The target is the excreted virulence factor EspC from Actinoplanes, possibly just one domain of it.

Target sequence: MQGWQFAAELSQLRIVGRVDLPAMSATFAAMNRAVDSTADGETAAFQAPGGGIAPSHAAWSALRDDFQNVLGTTAGNLLDAGSTIEHIVDAYALTDEGAPTSLEKAWEGTQIPGLQEAEERYRHAPPPSVVLKDEA

Starting minibinder: MSLSELADLRKKKREKYTMIGFGNLIKYAIRKYKKKHGPPSEEEIRFMARQLGKVLVEPFGMEDEEEAEEWVLNKIKEALQ

Predicted starting complex, target first:
């Protein structure tokens, strides 16, 4: 692998770690919050003739708890994967003579409109509202 | 290809993989539900799909709740096969 081609591949991997994975994480976190914000029992209770909880609502509530957990866990795992990828890129750049300079030059060449703004936005995205810890 | 077109393609790829991942999470949650509670009834499945469809429209930019509901329903049925 030629040195400049390796630096270009590291630069693309840096985008994955800094932008793509955090952007995906933000989407899963937004869904976790959206699921958390639904009116839990009120719609189902109003639909039941006797005012009790409809069986379909009970099934939804059980699914929702697990779903909220996997959405929140996935959001966290995507951010962790992004951070891990950044560390891997930095480590590889440090182990190849001249690679850190080549990486920064390739990084400058991959700057597209909105990348810095996207990176800042997703780094500060709101965290998931609900993450249930007992999955086993 | 212009820089603007590259950014659009990158965004579309990211959205595609997010949608795939989300479908897999639906299937995972349904399989977990089935192990704990047995398979949900047809009525329960449709209610689940309706709730998930309503909740998921905004993050993916789906314009139609019925389209979102049907997409989710298909994922639930795939998990129960």
């Amino acid at each position: 692998m030629q040195g400049w081609q390796f630096a270009a591949e590291l630069s693309q991997l840096r985008i994955v770690g800094r932008v793509d994975l955090p952007a995906m994480s933000a989407t899963f976190a937004a869904m976790n919050r959206a699921v958390d914000s639904t009116a839990d029992g009120e719609t189902a209770a109003f639909q039941a003739p006797g005012g009790g909880i409809a069986p379909s609502h009970a099934a939804w509530s059980a699914l929702r708890d697990d779903f909220q957990n996997v959405l929140g866990t996935t959001a966290g795992n995507l951010l962790d994967a992004g951070s891990t990828i950044e560390h891997i890129v930095d480590a590889y750049a440090l182990t190849d003579e001249g690679a850190p300079t080549s990486l920064e030059k390739a990084w400058e060449g991959t700057q597209i409109p909105g990348l810095q703004e996207a990176e800042e936005r997703y780094r500060h995205a709101p965290p998931p509202s609900v993450v249930l810890k007992d999955e086993a | 290809m212009s820089l603007s077109e590259l950014a659009d393609l990158r965004k579309k790829k990211r959205e595609k993989y997010t949608m795939i991942g989300f479908g897999n999470l639906i299937k995972y949650a349904i399989r977990k539900y089935k192990k704990k509670h047995g398979p949900p009834s047809e009525e329960e499945i449709r209610f689940m799909a309706r709730q998930l469809g309503k909740v998921l429209v905004e993050p993916f930019g789906m314009e139609d709740e019925e389209e979102a509901e049907e997409w989710v329903l298909n994922k639930i049925k795939e998990a129960l096969q």

All structures and binding effects here are computed predictions, and none was measured in an experiment.

## Trial 1: Y33→G

Y33, on the binder's first helix, lay against target A59 and L63. With Y33→G, the binder was predicted to bind far less avidly than the starting design, which remained the incumbent. The variant could not be placed reliably on the target. Glycine removes the whole side chain and tends to destabilize helices, and either effect could have contributed.

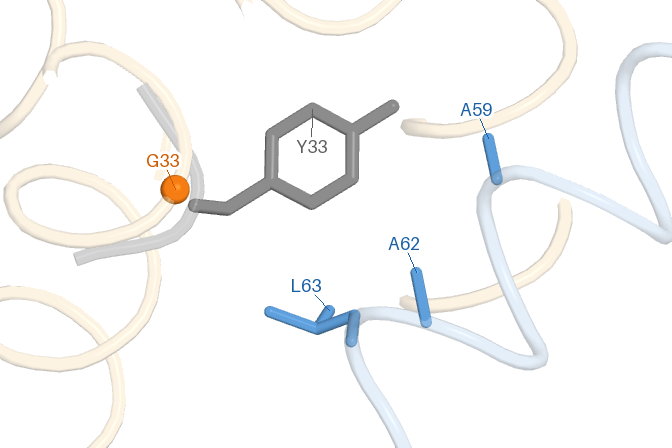
Y33→G laid onto the earlier design's pose near target A59, A62 and L63, with the old side chain gray, the new one orange and target residues blue. In every panel, a dashed line is a polar contact in that particular model; the description keeps to bonds found in a majority of the models.

## Trial 2: L52→V

L52, on the binder's second helix, touched target W60 and F67. The predicted outcome of L52→V was a much looser binder, and the swap was dropped. Valine kept F67 but lost W60, which suggests it was too short to span this aromatic patch.

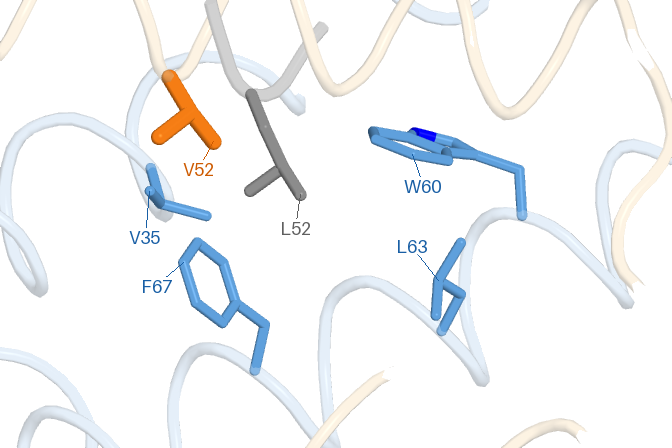
L52→V with target V35, W60, L63 and F67.

## Trial 3: R10→A

Binder R10, on the first helix, packed against target I15 and D20 and formed a salt bridge with D20. For R10→A, the model expected binding to fall steeply, so the incumbent stayed. No dependable pose emerged. Alanine has neither the charge to pair with D20 nor the long stem that lay against I15, and both may have mattered.

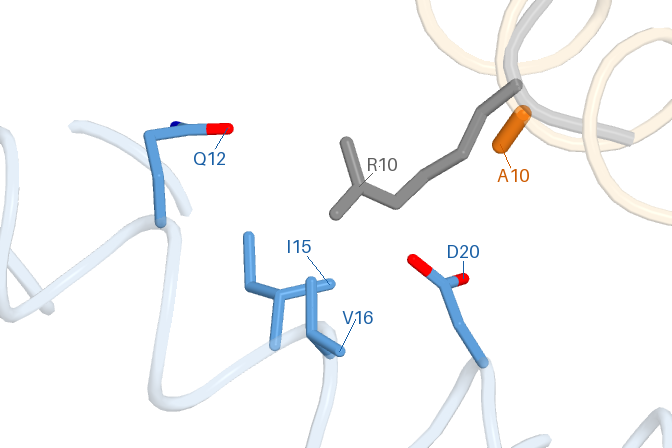
R10→A laid onto the earlier design's pose near target Q12, I15, V16 and D20.

## Trial 4: Y17→V, T18→Y and Y33→F

On the first helix, Y17 grazed target M24, T18 rested on target T27 and F28, and Y33 covered target A59 and L63. With all three swaps, the binder was expected to bind far less avidly than the incumbent, and none was kept. Its placement was too uncertain to read contacts from. A tyrosine might have crowded the space that held threonine, but the swaps could not be judged separately.

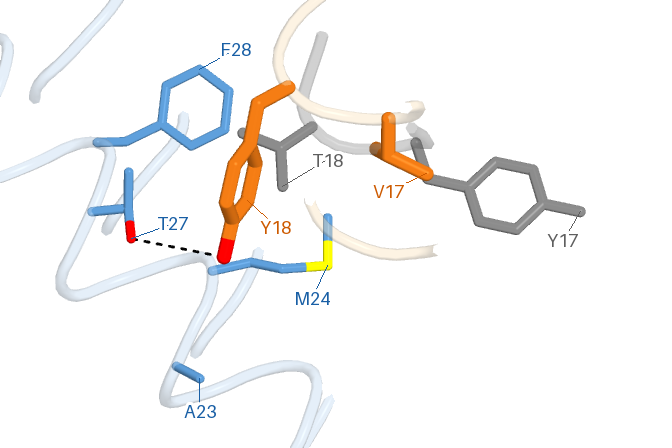
T18→Y and Y17→V with target A23, M24, T27 and F28.

## Trial 5: E44→Q and L52→F

Both positions sat on the second helix, where E44 only brushed target S56 and L52 contacted target W60 and F67. The pair gave a binder predicted to be tighter, and it became the incumbent.

Q44 hydrogen-bonded to S56, while F52 kept W60 and F67 and added target L63. Binder V55 lost target A34, and binder F60 lost target M31. A larger ring filling the hydrophobic patch would fit the result with valine, though the new hydrogen bond could equally have contributed.

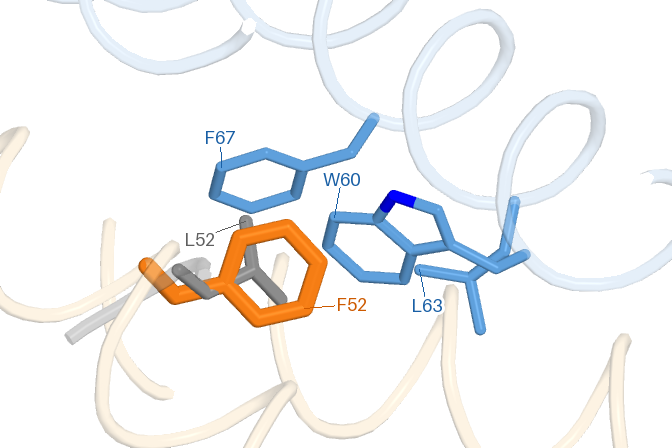
L52→F with target W60, L63 and F67.

## Trial 6: L3→T and Y33→I

L3, near the start of the first helix, touched target I112, a loop residue, and P113. Binder Y33 still lay on target A59 and L63. For L3→T with Y33→I, the model expected a large fall in binding, and both were discarded. No trustworthy pose was found. Threonine offers less hydrophobic surface than leucine, and isoleucine lacks tyrosine's reach, so either could have been responsible.

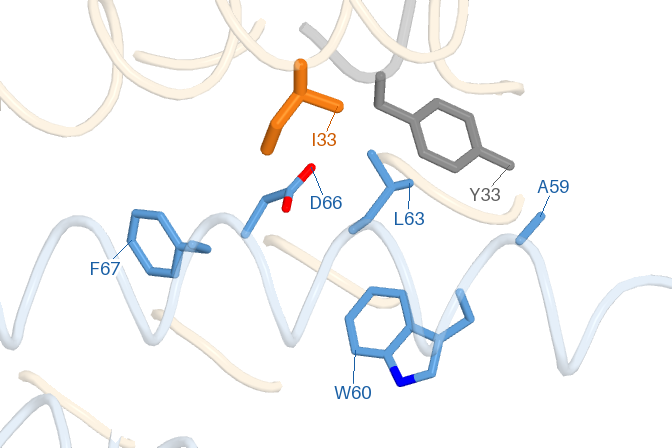
Y33→I with target A59, W60, L63, D66 and F67.

## Trial 7: L25→V and I26→A

Midway along the first helix, L25 contacted target F28, F67, V70 and L71, and I26 contacted F67. With both shortened, the binder was predicted to bind less avidly than the incumbent, which was retained.

V25 lost only F28, and A26 still reached F67. Binder K32 gained target D66 and binder V55 regained target A34, while binder P59 left target A30. Valine's modest helix propensity or thinner packing at position 26 might explain the drop.

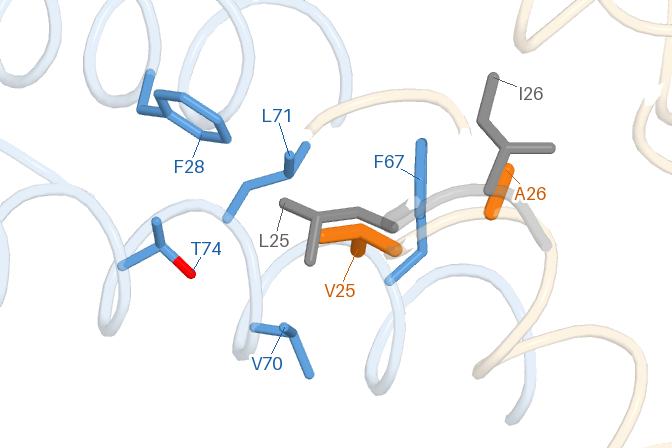
L25→V and I26→A with target F28, F67, V70, L71 and T74.

## Trial 8: L25→A

This swap changed only L25, the binder leucine lying against target F28, F67, V70 and L71. The computed outcome was a tighter binder, and L25→A was carried forward.

A25 kept just F67 and V70, and binder K32 picked up target D66. A small, helix-friendly residue may have let the helix settle more comfortably against the target. It also suggested that losing F28 had not been the trouble in the previous trial.

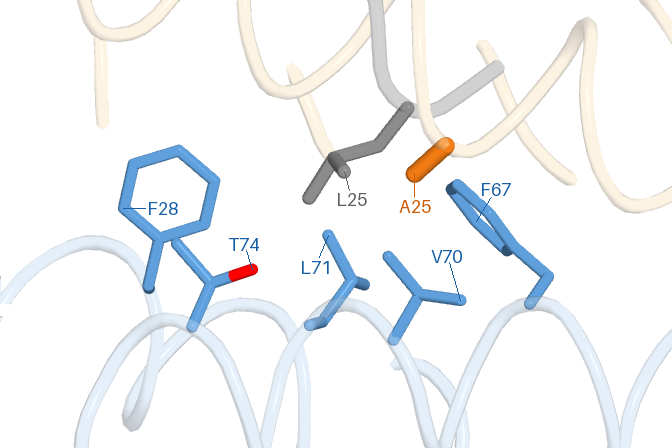
L25→A with target F28, F67, V70, L71 and T74.

## Trial 9: Y33→F

Here binder Y33, still against target A59 and L63, lost only its hydroxyl. For Y33→F, the model expected binding to fall, and tyrosine stayed. F33 touched the same residues, so the contacts did not explain the difference. The hydroxyl may have suited a partly exposed position, but no hydrogen bond to the target was seen.

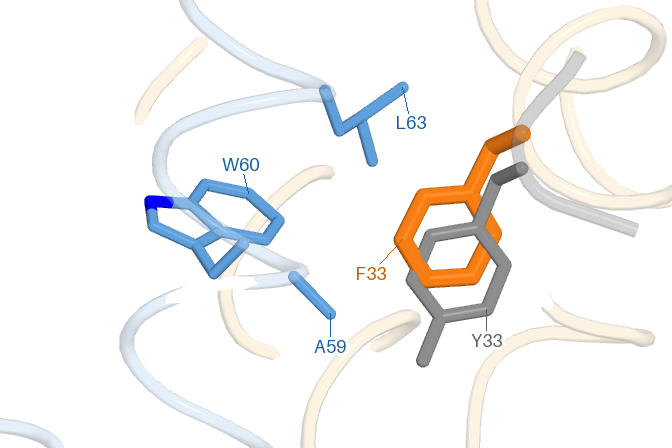
Y33→F with target A59, W60 and L63.

## Trial 10: R10→Q, A25→L and Y28→F

In the incumbent, R10 hydrogen-bonded to target Q12, packed on I15 and paired with D20. Further along the first helix, A25 touched target F67 and V70, and Y28 touched V70. The triple variant was predicted to bind far less avidly and was set aside.

Q10 made only a hydrogen bond to D20, L25 traded F67 for target F28, and the binder's new F28 had no stable target contact. Binder Q44 gained target F46. The lost salt bridge was a plausible cause, but this variant also undid the previous gain at position 25.

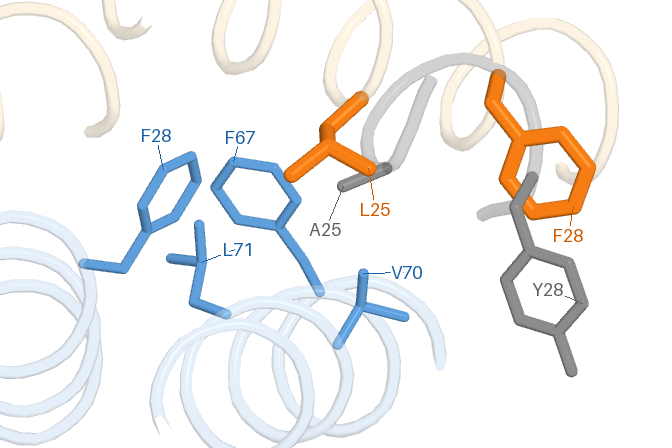
A25→L and Y28→F with target F28, F67, V70 and L71.

## Trial 11: F22→L and Q51→F

F22, on the first helix, sat against target M31, F67 and L71, while Q51, on the second, skimmed target W60. The predicted outcome was a binder about on par with the incumbent, so neither swap was adopted.

L22 lost L71, and F51 packed against target T38 and W60. Elsewhere the binder gained target M24, I53 and A54, while its A29 lost L63 and its V55 lost M31. Gains and losses may have cancelled, or both swaps may have been neutral.

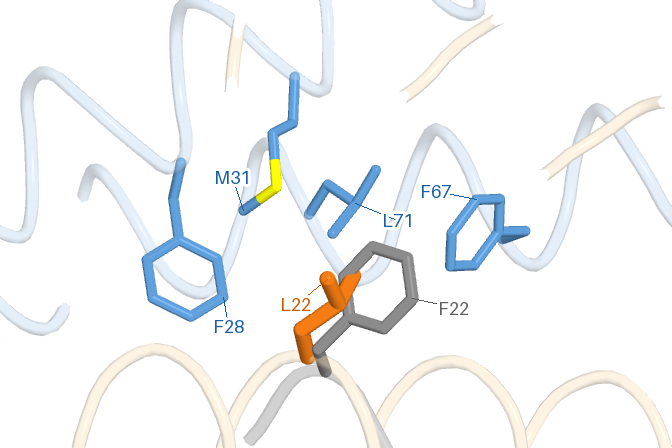
F22→L with target F28, M31, F67 and L71.

## Trial 12: F47→W and F60→D

On the second helix, F47 contacted target W60 and F60 contacted target M31. For F47→W with F60→D, the model expected binding to hold, and the incumbent was unchanged.

W47 spread across target A45, F46, A54, P55 and W60. D60 only grazed target T27, and binder P59 also came off M31. Aspartate is a poor partner for methionine, so that loss may have offset the tryptophan's wider footprint.

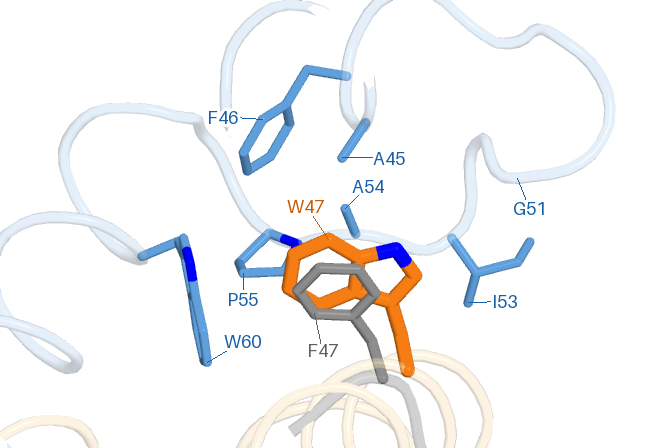
F47→W with target A45, F46, G51, I53, A54, P55 and W60.

## Trial 13: R10→L

Binder R10 engaged target Q12, I15 and D20 before this swap. With R10→L, the binder was expected to bind far less avidly than the incumbent, and arginine stayed.

L10 touched only target V16, and binder L3 lost target I112. Hydrophobic bulk evidently did not substitute. Together with the alanine and glutamine variants, this pointed to a need for a long, positively charged side chain opposite D20.

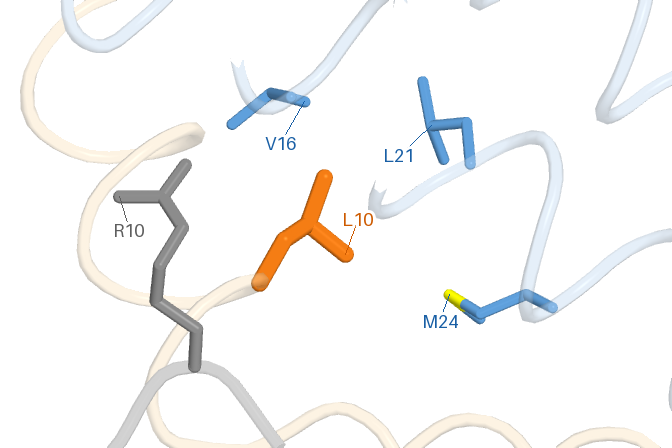
R10→L, with the old binder laid onto the new pose, near target V16, L21 and M24.

## Trial 14: Y28→H and I30→V

On the first helix, Y28 leaned on target V70 and I30 just reached target L63. The computed outcome was a looser binder, and both swaps were dropped. H28 still touched V70, while V30 had no persistent target contact. Both are smaller and less hydrophobic than the residues they replaced, so packing at the interface or within the binder may have thinned.

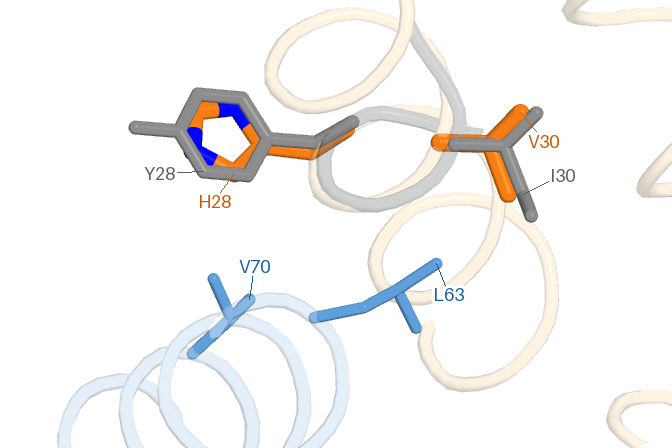
Y28→H and I30→V with target L63 and V70.

## Trial 15: F52→Y

Binder F52 rested on target W60, L63 and F67. For F52→Y, the model expected binding to stay about level, and phenylalanine was retained.

Y52 kept F67 but exchanged W60 and L63 for target V35 and T38. Binder Q44 gained target F46 and W60, binder F47 gained target E42, and binder P59 lost target M31. The site seemed to accept either ring, suggesting that size mattered more than any one contact.

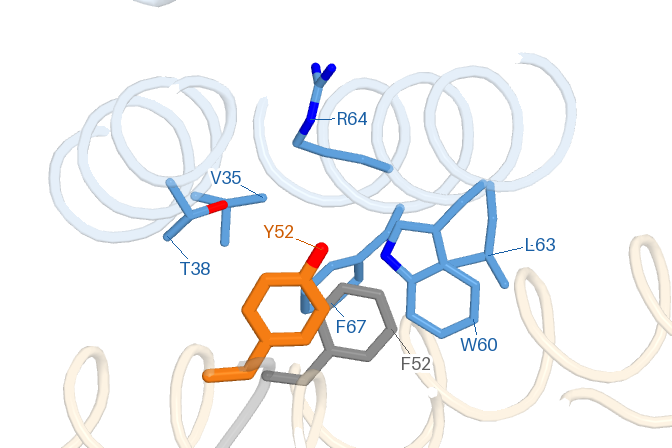
F52→Y with target V35, T38, W60, L63, R64 and F67.

## Trial 16: A25→L and Y33→F

Binder A25 faced target F67 and V70, and Y33 faced target A59 and L63. With both swaps, the binder was predicted to bind less avidly than the incumbent, which stayed.

L25 touched target F28, V70, L71 and T74, and F33 kept tyrosine's partners. Binder Q51 gained target T38, but A29 lost target L63 and K32 lost target D66. Leucine may have propped the helix away, although Y33→F alone had already lowered predicted binding.

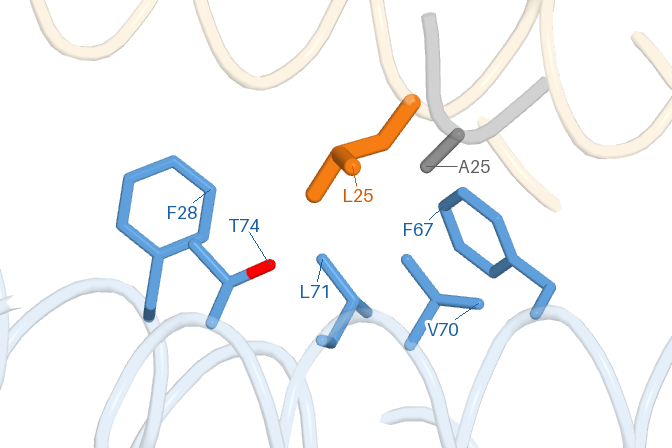
A25→L with target F28, F67, V70, L71 and T74.

## Trial 17: F22→Y, I26→L and M48→A

On the first helix, F22 contacted target M31, F67 and L71, and I26 contacted F67. On the second, M48 lay on target W60 and L63. The predicted outcome was a tighter binder, and all three swaps entered the incumbent.

Y22 and L26 kept their predecessors' partners, while A48 kept only W60. Binder T18 gained target M31, A25 gained L71 and A29 gained D66, whereas binder F52 lost L63 and P59 lost M31. The first helix may have seated more closely, but no single swap could be credited.

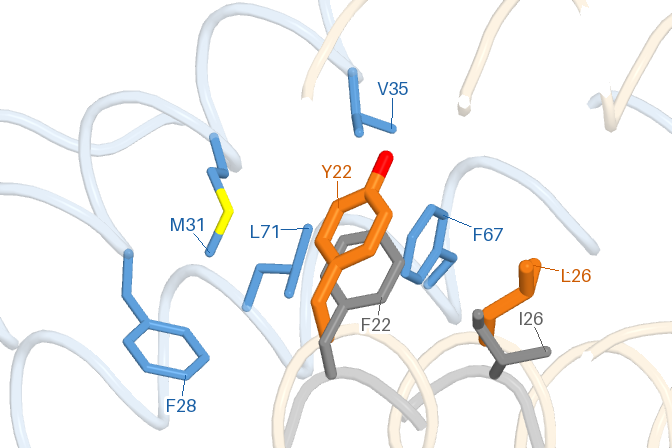
F22→Y and I26→L with target F28, M31, V35, F67 and L71.

## Trial 18: T18→A

Binder T18 now touched target T27, F28 and M31. For T18→A, the model expected binding to hold, so threonine remained. A18 kept only F28, binder Y22 gained target V35, and binder Q44 lost target F46. Threonine's extra contacts apparently added little, or the rearrangement made up for them.

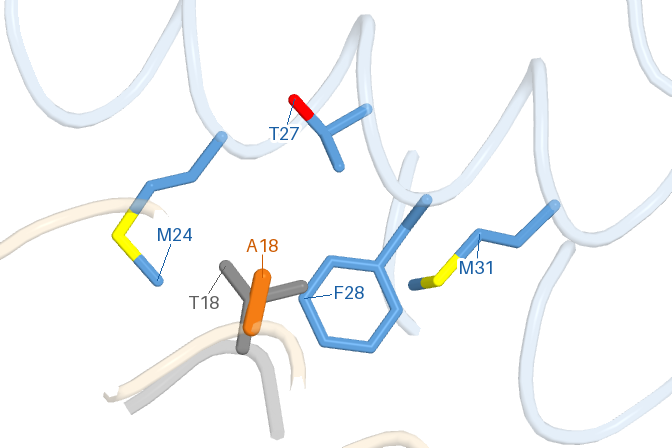
T18→A with target M24, T27, F28 and M31.

## The resulting design

The best design came from trial 17 and carried F22→Y, L25→A, I26→L, E44→Q, M48→A and L52→F. It had a confidently modelled interface and was predicted to bind far better than the start.

Final sequence: MSLSELADLRKKKREKYTMIGYGNALKYAIRKYKKKHGPPSEEQIRFAARQFGKVLVEPFGMEDEEEAEEWVLNKIKEALQ

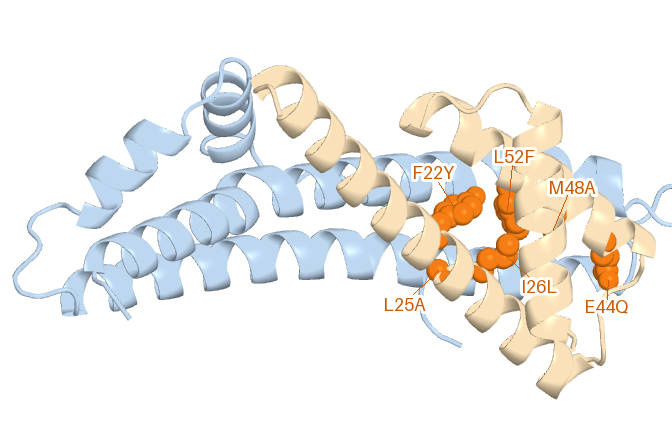
The whole final complex, with the target pale blue, the binder pale orange and side chains that differ from the start as orange spheres.

## What this target wants

The predictions favor two binder helices covering a largely hydrophobic helical surface around target M31, W60, L63, F67, V70 and L71, with a charged anchor at target D20. Arginine at binder position 10 supplied that anchor, and every replacement came with a large predicted loss. Binder R14 also paired with D20, and K32 with target D66, though neither was varied.

On the first helix, the predictions favor tyrosine at 33, over target A59 and L63, and alanine at 25, facing target F67 and V70. Large hydrophobic side chains served at 22 and 26, and alanine or threonine at 18. On the second helix, position 52 did well with phenylalanine or tyrosine against target F67. Q44 and A48, beside target W60, belonged to the best design but were never tested alone.

The predictions argue against removing the charge at 10, replacing Y33 even with phenylalanine, shrinking 52 to valine or putting leucine back at 25. Extra contacts alone were a poor guide, since the wider footprint of W47 came with no net predicted gain, while trimming L25 to alanine improved predicted binding.